Substitutions in a nanobody against a bacterial DUF669 protein

The nanobody covered a patch of a bacterial DUF669 domain-containing protein where an exposed strand met a helix and loops bearing both acidic and basic side chains. All structures and binding effects described here were computed, and experiments would be needed to confirm them.

Target, possibly a single domain of the protein: MNVRAVFPSPWISCDDLGNRKFELVIKAVTVEQVHDRQTNQKVNKMVVSFAEAKKRFIVNKTQAFALAALCGSDETEQWIGKRIALRAGKAHNGKPTIVVEAAAVQAPAVHLDNGESAQ

Starting nanobody: QVQLVESGGGLVQTGGSLRLSCAASGRTFSRYDMGWFRQAPGKEREFVSSIDWSGSDTFYANSVKGRFTISRDNAKNTVYLQMNSLKAEDTAVYYCAALTSPILLGIRRSAYDYWGQGTQVTVSS

The two are predicted to dock like this:
Amino acid sequence: MNVRAVFPSPWISCDDLGNRKFELVIKAVTVEQVHDRQTNQKVNKMVVSFAEAKKRFIVNKTQAFALAALCGSDETEQWIGKRIALRAGKAHNGKPTIVVEAAAVQAPAVHLDNGESAQ
Amino acid sequence: QVQLVESGGGLVQTGGSLRLSCAASGRTFSRYDMGWFRQAPGKEREFVSSIDWSGSDTFYANSVKGRFTISRDNAKNTVYLQMNSLKAEDTAVYYCAALTSPILLGIRRSAYDYWGQGTQVTVSS
């Protein structure tokens, strides 16, 4: 029995991502109050949901600025509909973190014509 | 690696029923969400139904709701699709698929990692 499979979290984790890169379309950006165990207080967190995912992403400051850069706006309303990628990585202190990246660019097709379409 | 083998396809008259089975190899079947897709000639492979690893959450395409029922037996490493009230439009090759990610919704073809070879279902009037 896998303990992770029995007790699923609603939040995307580095373990969920494993060694894969997930390309996802931003569906909604919300600010939600969550309980912070360290301070024993409710704190506001930015939360991103995706069209293709059943888990949601709690966004830290570094990740929020990366999203703004990738989506081309500091206004989160402008992020909806943008496609981005998530992968597991390491922060500067060596701890696991979710890395936000640009979605992959499709390579050109090279079959019958030299157009820039690739499959 | 997992291998998926569909069975139970065949020829049936409109209004009839079929039960498809998908046998999975491998130790981790109980960790995977499972799905059924179908592909009619000249069309893209489309979502039919999915079921989560526990059997608790099921999803159906609107075109099959109320007629098809997905289920699974983790002890037998098998997922089923009970198809009732079959219509000519249900004619297709039916594919079983396995989804390993804990993140993705199992309603899109691109979410699935492993695929069976398919079983033909033909509905005649």

Residues were numbered sequentially along each chain, without an antibody numbering scheme. CDR3 made most of the starting interface, lying across the target's I12, D16, F22 and E52–K54 loop. The binder's D33, R108 and D113 formed salt bridges with the target's K54, E52 and R20, respectively. Each mutant was built on and compared with the working design, the best one up to that point. All substitutions were in the binder.

Mutant 1. P102->T/L105->K changed two CDR3 residues. P102 had rested against the target's D16, while L105 had lain along the target's E52–K54 loop, sharing a backbone hydrogen bond with E52. The mutant ranked better and became the working design. T102 hydrogen-bonded to D16, which proline could not do. K105 kept the leucine's contacts and added a hydrogen bond to the backbone of the target's A51, despite approaching the like charge of target K27. Either new bond could have accounted for the gain.

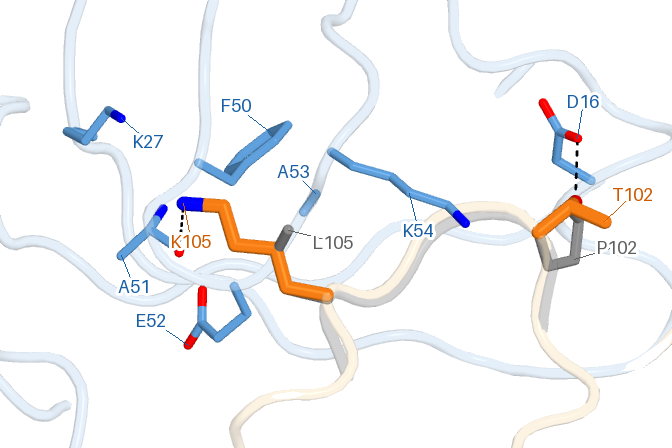
P102->T and L105->K near target D16, K27 and A51–K54, with the old binder overlaid on the new pose; old side chains are gray, new ones orange and target residues blue. Throughout, dashed lines are the polar contacts of just the one model drawn; the text follows the consensus of the predictions, so the two can differ.

Mutant 2. I103->V/D113->N altered the CDR3 isoleucine that sat against the target's I12, D16, F22 and K55, along with the aspartate paired with target R20. The modelled interaction got weaker, and the working design was retained. V103 kept its backbone hydrogen bond to the target's K54 but no longer reached F22 or K55, and neutral N113 only grazed R20. Reduced nonpolar packing and the missing salt bridge were both plausible causes.

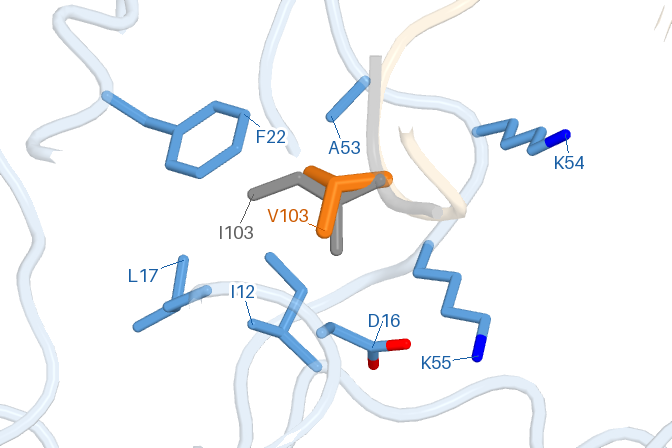
I103->V among target I12, D16, F22 and K55.

Mutant 3. I103->R/I107->G replaced the same isoleucine and a second one in CDR3 that only brushed the target's E116. This mutant ranked far worse, and no reliable bound structure emerged. A long, charged arginine probably suited the nonpolar surface of target I12 and F22 poorly, although glycine could also have loosened the loop.

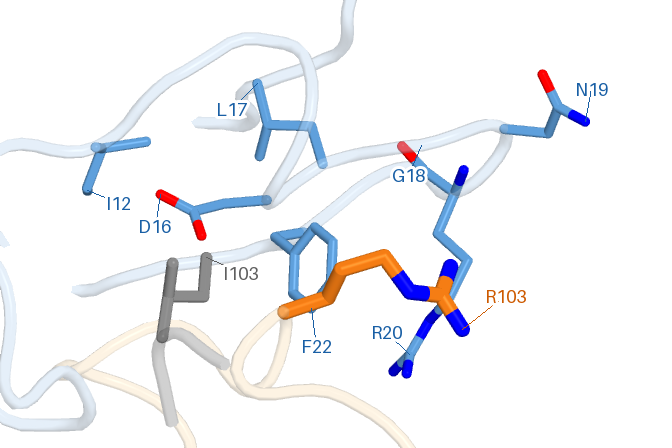
I103->R near target I12, D16, R20 and F22, overlaid on the working design's pose.

Mutant 4. In L104->D/R109->N, the CDR3 leucine had been in contact with the target's F22 and E52, whereas R109 had no lasting partner. The pair was predicted to be strongly deleterious, and the binder's placement became uncertain. Aspartate would have put a negative charge beside an aromatic ring and a glutamate, a likely penalty, though an indirect effect of N109 remained possible.

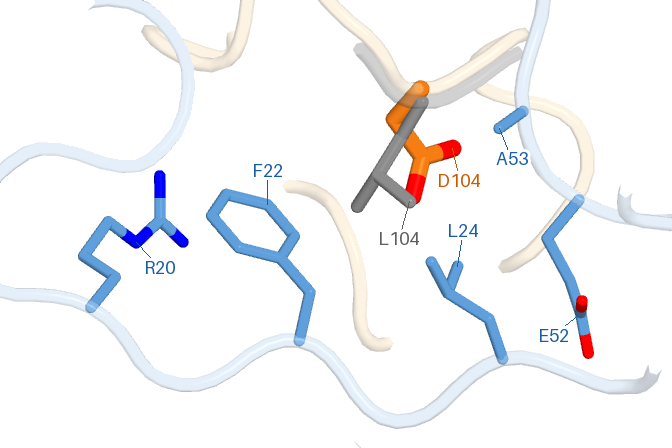
L104->D beside target F22 and E52.

Mutant 5. S101->E/L104->R changed two CDR3 residues that both touched the target's F22. The modelled interaction became much weaker. E101 lay against target R20 and F22 without forming a salt bridge. R104 stayed on F22 and hydrogen-bonded to the backbone of target E23, but left E52 and came near the positive R20. The binder's K105 also lost its bond to target A51. Charge repulsion and a disturbed loop may have outweighed the new bond.

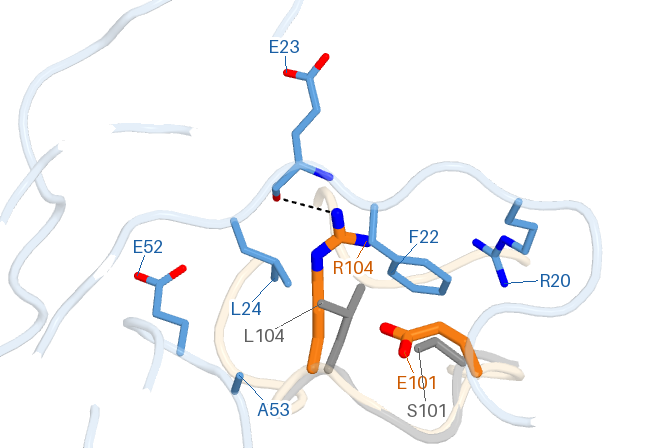
S101->E and L104->R around target R20, F22, E23 and E52.

Mutant 6. T58->Y/I103->Q combined a CDR2 position lacking steady target contact with the isoleucine seated on target I12 and F22. It was predicted to impair binding severely and gave no dependable model of the complex. Glutamine was close to isoleucine in size, but its amide needed hydrogen-bond partners that those nonpolar side chains could not offer. That seemed the likelier cause, although Y58 was not tested alone.

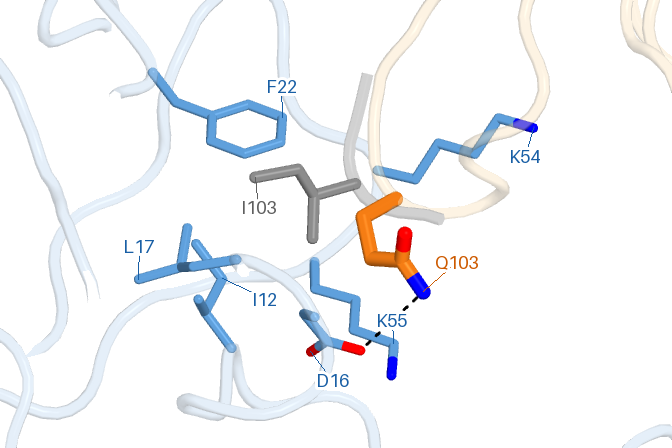
I103->Q amid target I12, D16, F22 and K54.

Mutant 7. W53->Y/D113->G replaced a CDR2 tryptophan resting on the target's A5 and the aspartate bridged to target R20. The result ranked far below the working design. Neither new residue held a steady contact, and the binder shifted on the target. Its S101 gained a backbone hydrogen bond to target K54 but left F22, and its D33 lost the salt bridge to K54. Releasing contacts in both loops at once probably unsettled the pose.

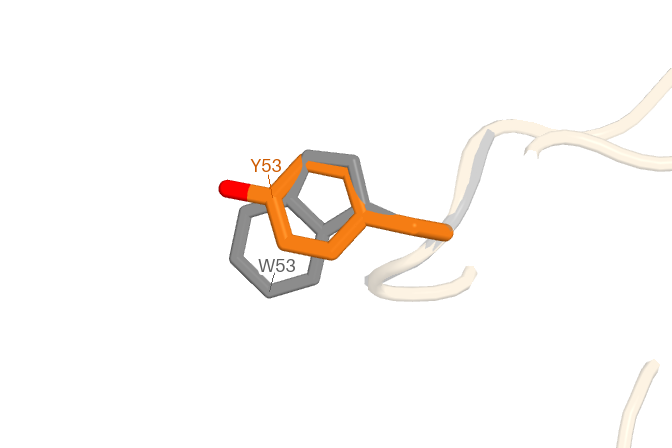
W53->Y with the old binder overlaid on the new pose and no target residue near enough to draw.

Mutant 8. F59->L/K105->E changed a CDR2 residue with no regular partner and reversed the charge of the lysine bonded to the target's A51 backbone. The combination was predicted to be deleterious. E105 still lay along the target's E52–K54 loop but lost the A51 bond, and the binder's R108 lost its salt bridge to E52. New contacts with the target's C-terminal tail, including L59 on A118, did not compensate. Glutamate could not donate a hydrogen bond to a backbone carbonyl, and its charge may have been unwelcome near E52.

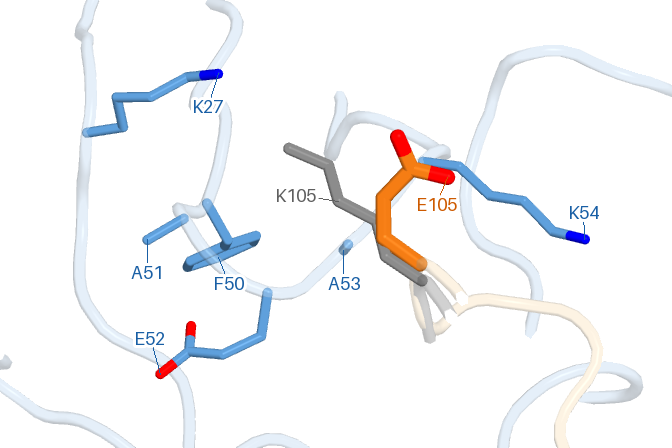
K105->E near target K27 and A51–K54.

Mutant 9. R31->N/W53->F involved a CDR1 arginine without stable target contact and the tryptophan on target A5. These substitutions were predicted to improve binding, and both entered the working design. The pose shifted, with F53 lying against the target's N2, R4 and A5 and the backbone of N31 hydrogen-bonding to R4. The smaller ring may have fitted the target's N-terminus more closely, and removing a positive charge near R4 may also have helped.

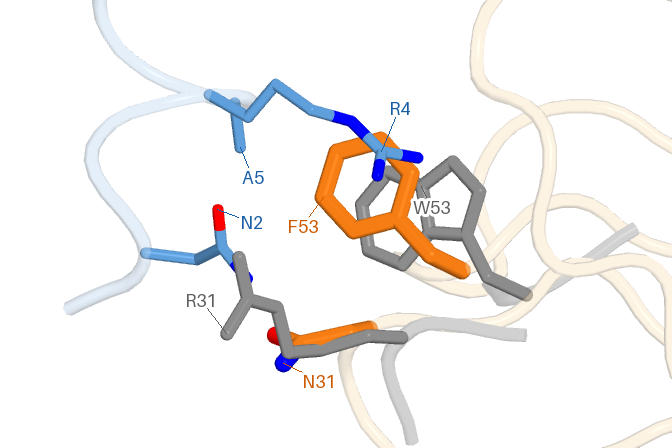
R31->N and W53->F facing target N2, R4 and A5.

Mutant 10. F53->L/L104->F exchanged residue types between the binder's contact with target N2, R4 and A5 and its contact with target F22 and E52. The mutant ranked much worse. L53 reached only A5, and the binder's N31 traded its bond to target R4 for one to N2. F104 kept the leucine's partners, but the binder's S101 lost F22. Leucine probably covered the N-terminus less well than a flat ring, while the bulkier F104 may have displaced its neighbours.

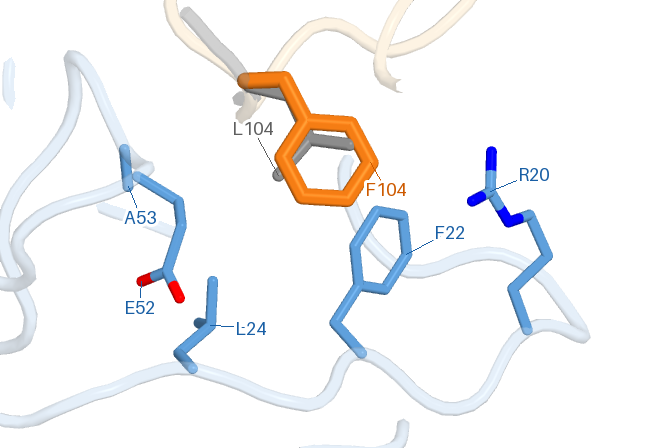
L104->F next to target F22, L24 and E52.

Mutant 11. L104->K/S110->R introduced positive charges in place of the leucine on target F22 and E52 and a CDR3 serine with no steady contact. Predicted binding fell sharply, with no trustworthy pose. Lysine might have paired with E52, but the result, like those for aspartate and arginine, suggested that this position needed a nonpolar side chain. The contribution of R110 was unresolved.

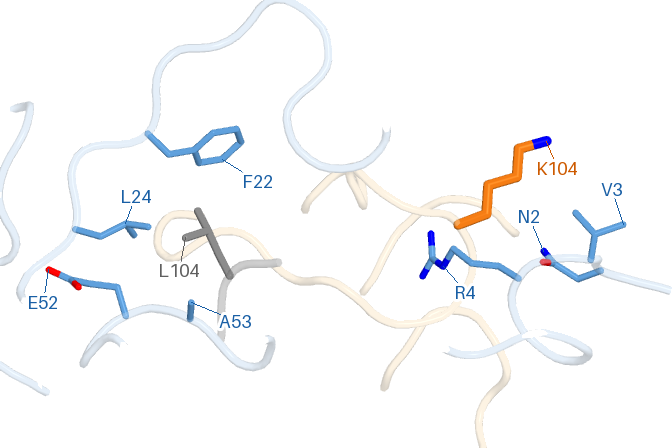
L104->K near target R4, F22 and E52, overlaid on the working design's pose.

Mutant 12. F53->L/I103->K altered the ring on the target's N-terminus and the isoleucine on target I12 and F22. The pair was predicted to be highly deleterious, and the complex could not be modelled with confidence. As with arginine, the nearby target D16 apparently did not make a positive charge acceptable at position 103, though L53 may have shared the blame.

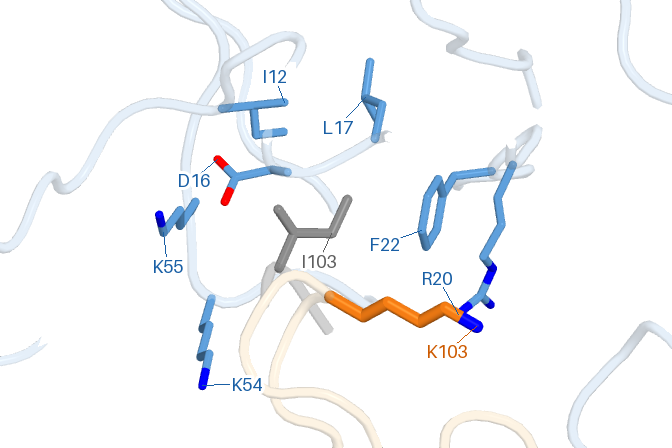
I103->K near target I12, D16 and F22, overlaid on the working design's pose.

Mutant 13. T102->P/L104->F restored the original proline in place of the threonine bonded to target D16, and enlarged the leucine on target F22 and E52. The modelled interaction weakened greatly. P102 touched D16 without a hydrogen bond, while F104 kept the old contacts and added target L24. Extra contact therefore did not guarantee a better design. The loss was consistent with a useful threonine hydroxyl, an oversized phenylalanine, or both.

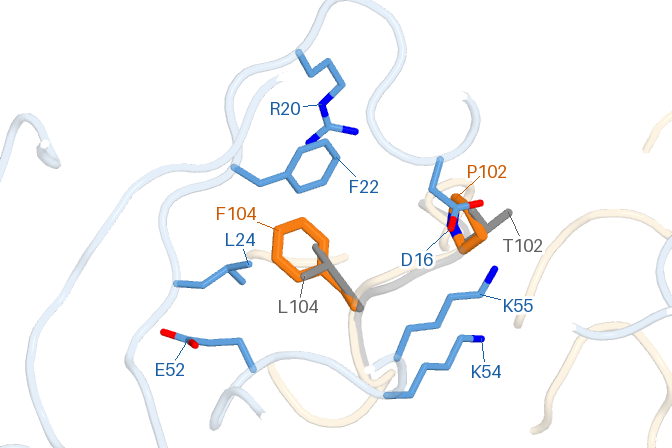
T102->P and L104->F by target D16, F22, L24 and E52.

Mutant 14. I103->L/I107->N replaced the isoleucine against target I12, D16, F22 and K55, and the one that by then rested on target E116. It ranked better, and both substitutions were carried forward. L103 kept I12, F22 and the backbone bond to target K54, gave up D16 and K55, and gained A53. N107 made no steady contact. Leucine's different branching may have fitted the nonpolar patch better, but the contacts did not clearly explain the gain or assign it to either change.

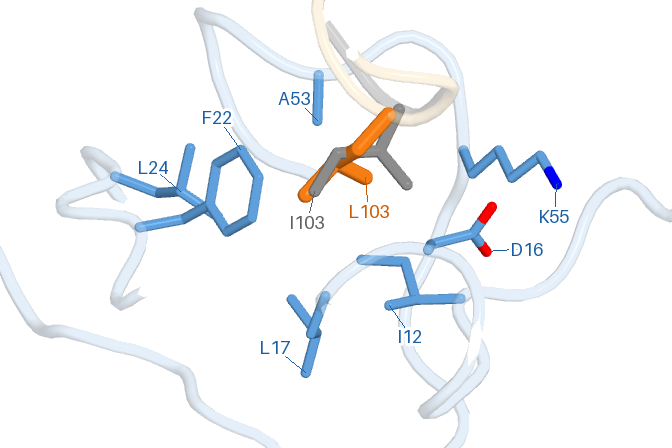
L103 replacing I103 among target I12, F22 and A53.

Mutant 15. S30->Q/L103->Y changed a CDR1 serine that skimmed the target's N2 and the leucine lodged against target I12, F22 and A53. A large loss of binding was predicted, and no convincing pose was found. Tyrosine was probably too bulky for a site where the backbone also had to reach target K54, although Q30 could have contributed.

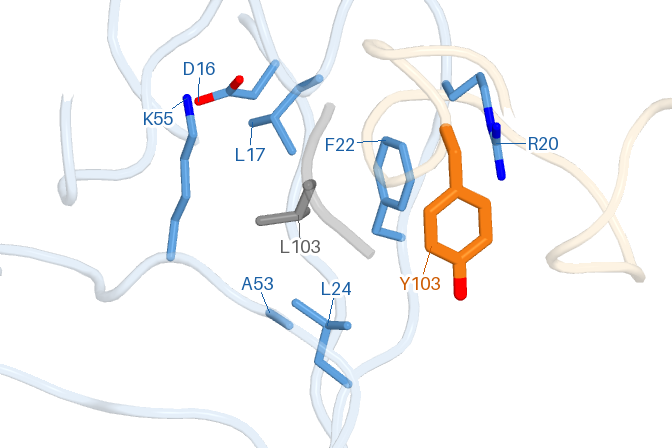
L103->Y near target D16, F22 and A53, overlaid on the working design's pose.

Mutant 16. S54->D/T102->L replaced a CDR2 serine in marginal contact with target A5 and the threonine that touched target R4 and bonded to D16. The mutant ranked far worse and had no well-defined position on the target. Leucine would have removed the hydroxyl and set a larger nonpolar group between charged residues. The effect of the binder's new D54 could not be separated from this.

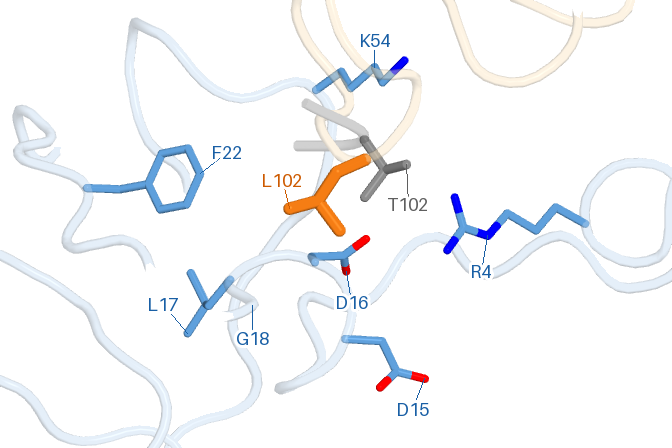
T102->L near target R4, D16 and K54, overlaid on the working design's pose.

Mutant 14 was the best design overall. It carried R31->N/W53->F/P102->T/I103->L/L105->K/I107->N, ranked far better than the starting nanobody, and had a confidently predicted interface.

Final nanobody: QVQLVESGGGLVQTGGSLRLSCAASGRTFSNYDMGWFRQAPGKEREFVSSIDFSGSDTFYANSVKGRFTISRDNAKNTVYLQMNSLKAEDTAVYYCAALTSTLLKGNRRSAYDYWGQGTQVTVSS

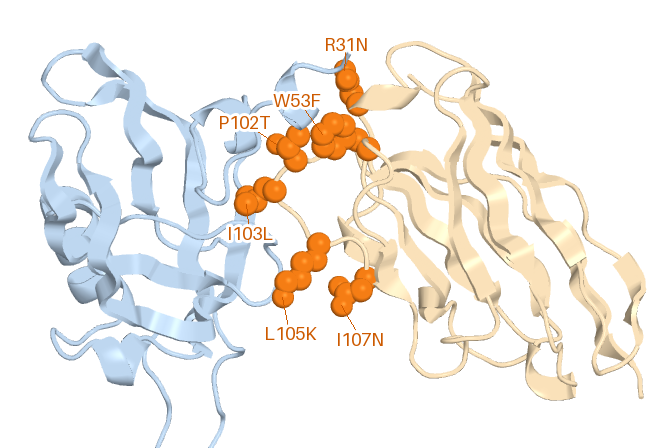
The final complex, with the target pale blue, the binder pale orange and side chains that differ from the start shown as orange spheres.

Because substitutions came in pairs, the preferences at single positions remained inferences. The predictions favored medium-sized aliphatic side chains at binder positions 103 and 104, covering the target's F22 and the adjoining I12 and A53. Leucine served at both, and isoleucine also worked at 103. Every mutant with a charged, polar or aromatic residue at either position ranked far worse, and the one with valine at 103 also lost ground.

Around this core, the predictions favored a small hydrogen-bond donor at binder position 102 for target D16, lysine at 105 reaching the target's A51 backbone, and phenylalanine at 53 against the target's N-terminus. The backbones of binder residues 103 and 105 bonded to target K54 and E52, supported by salt bridges from the binder's D33 and R108. Both mutants that replaced the binder's D113 ranked worse, although its bridge to target R20 was not among the final contacts. The predictions argued for keeping the core nonpolar and compact, and for avoiding an acid at 105 or the loss of the hydroxyl at 102.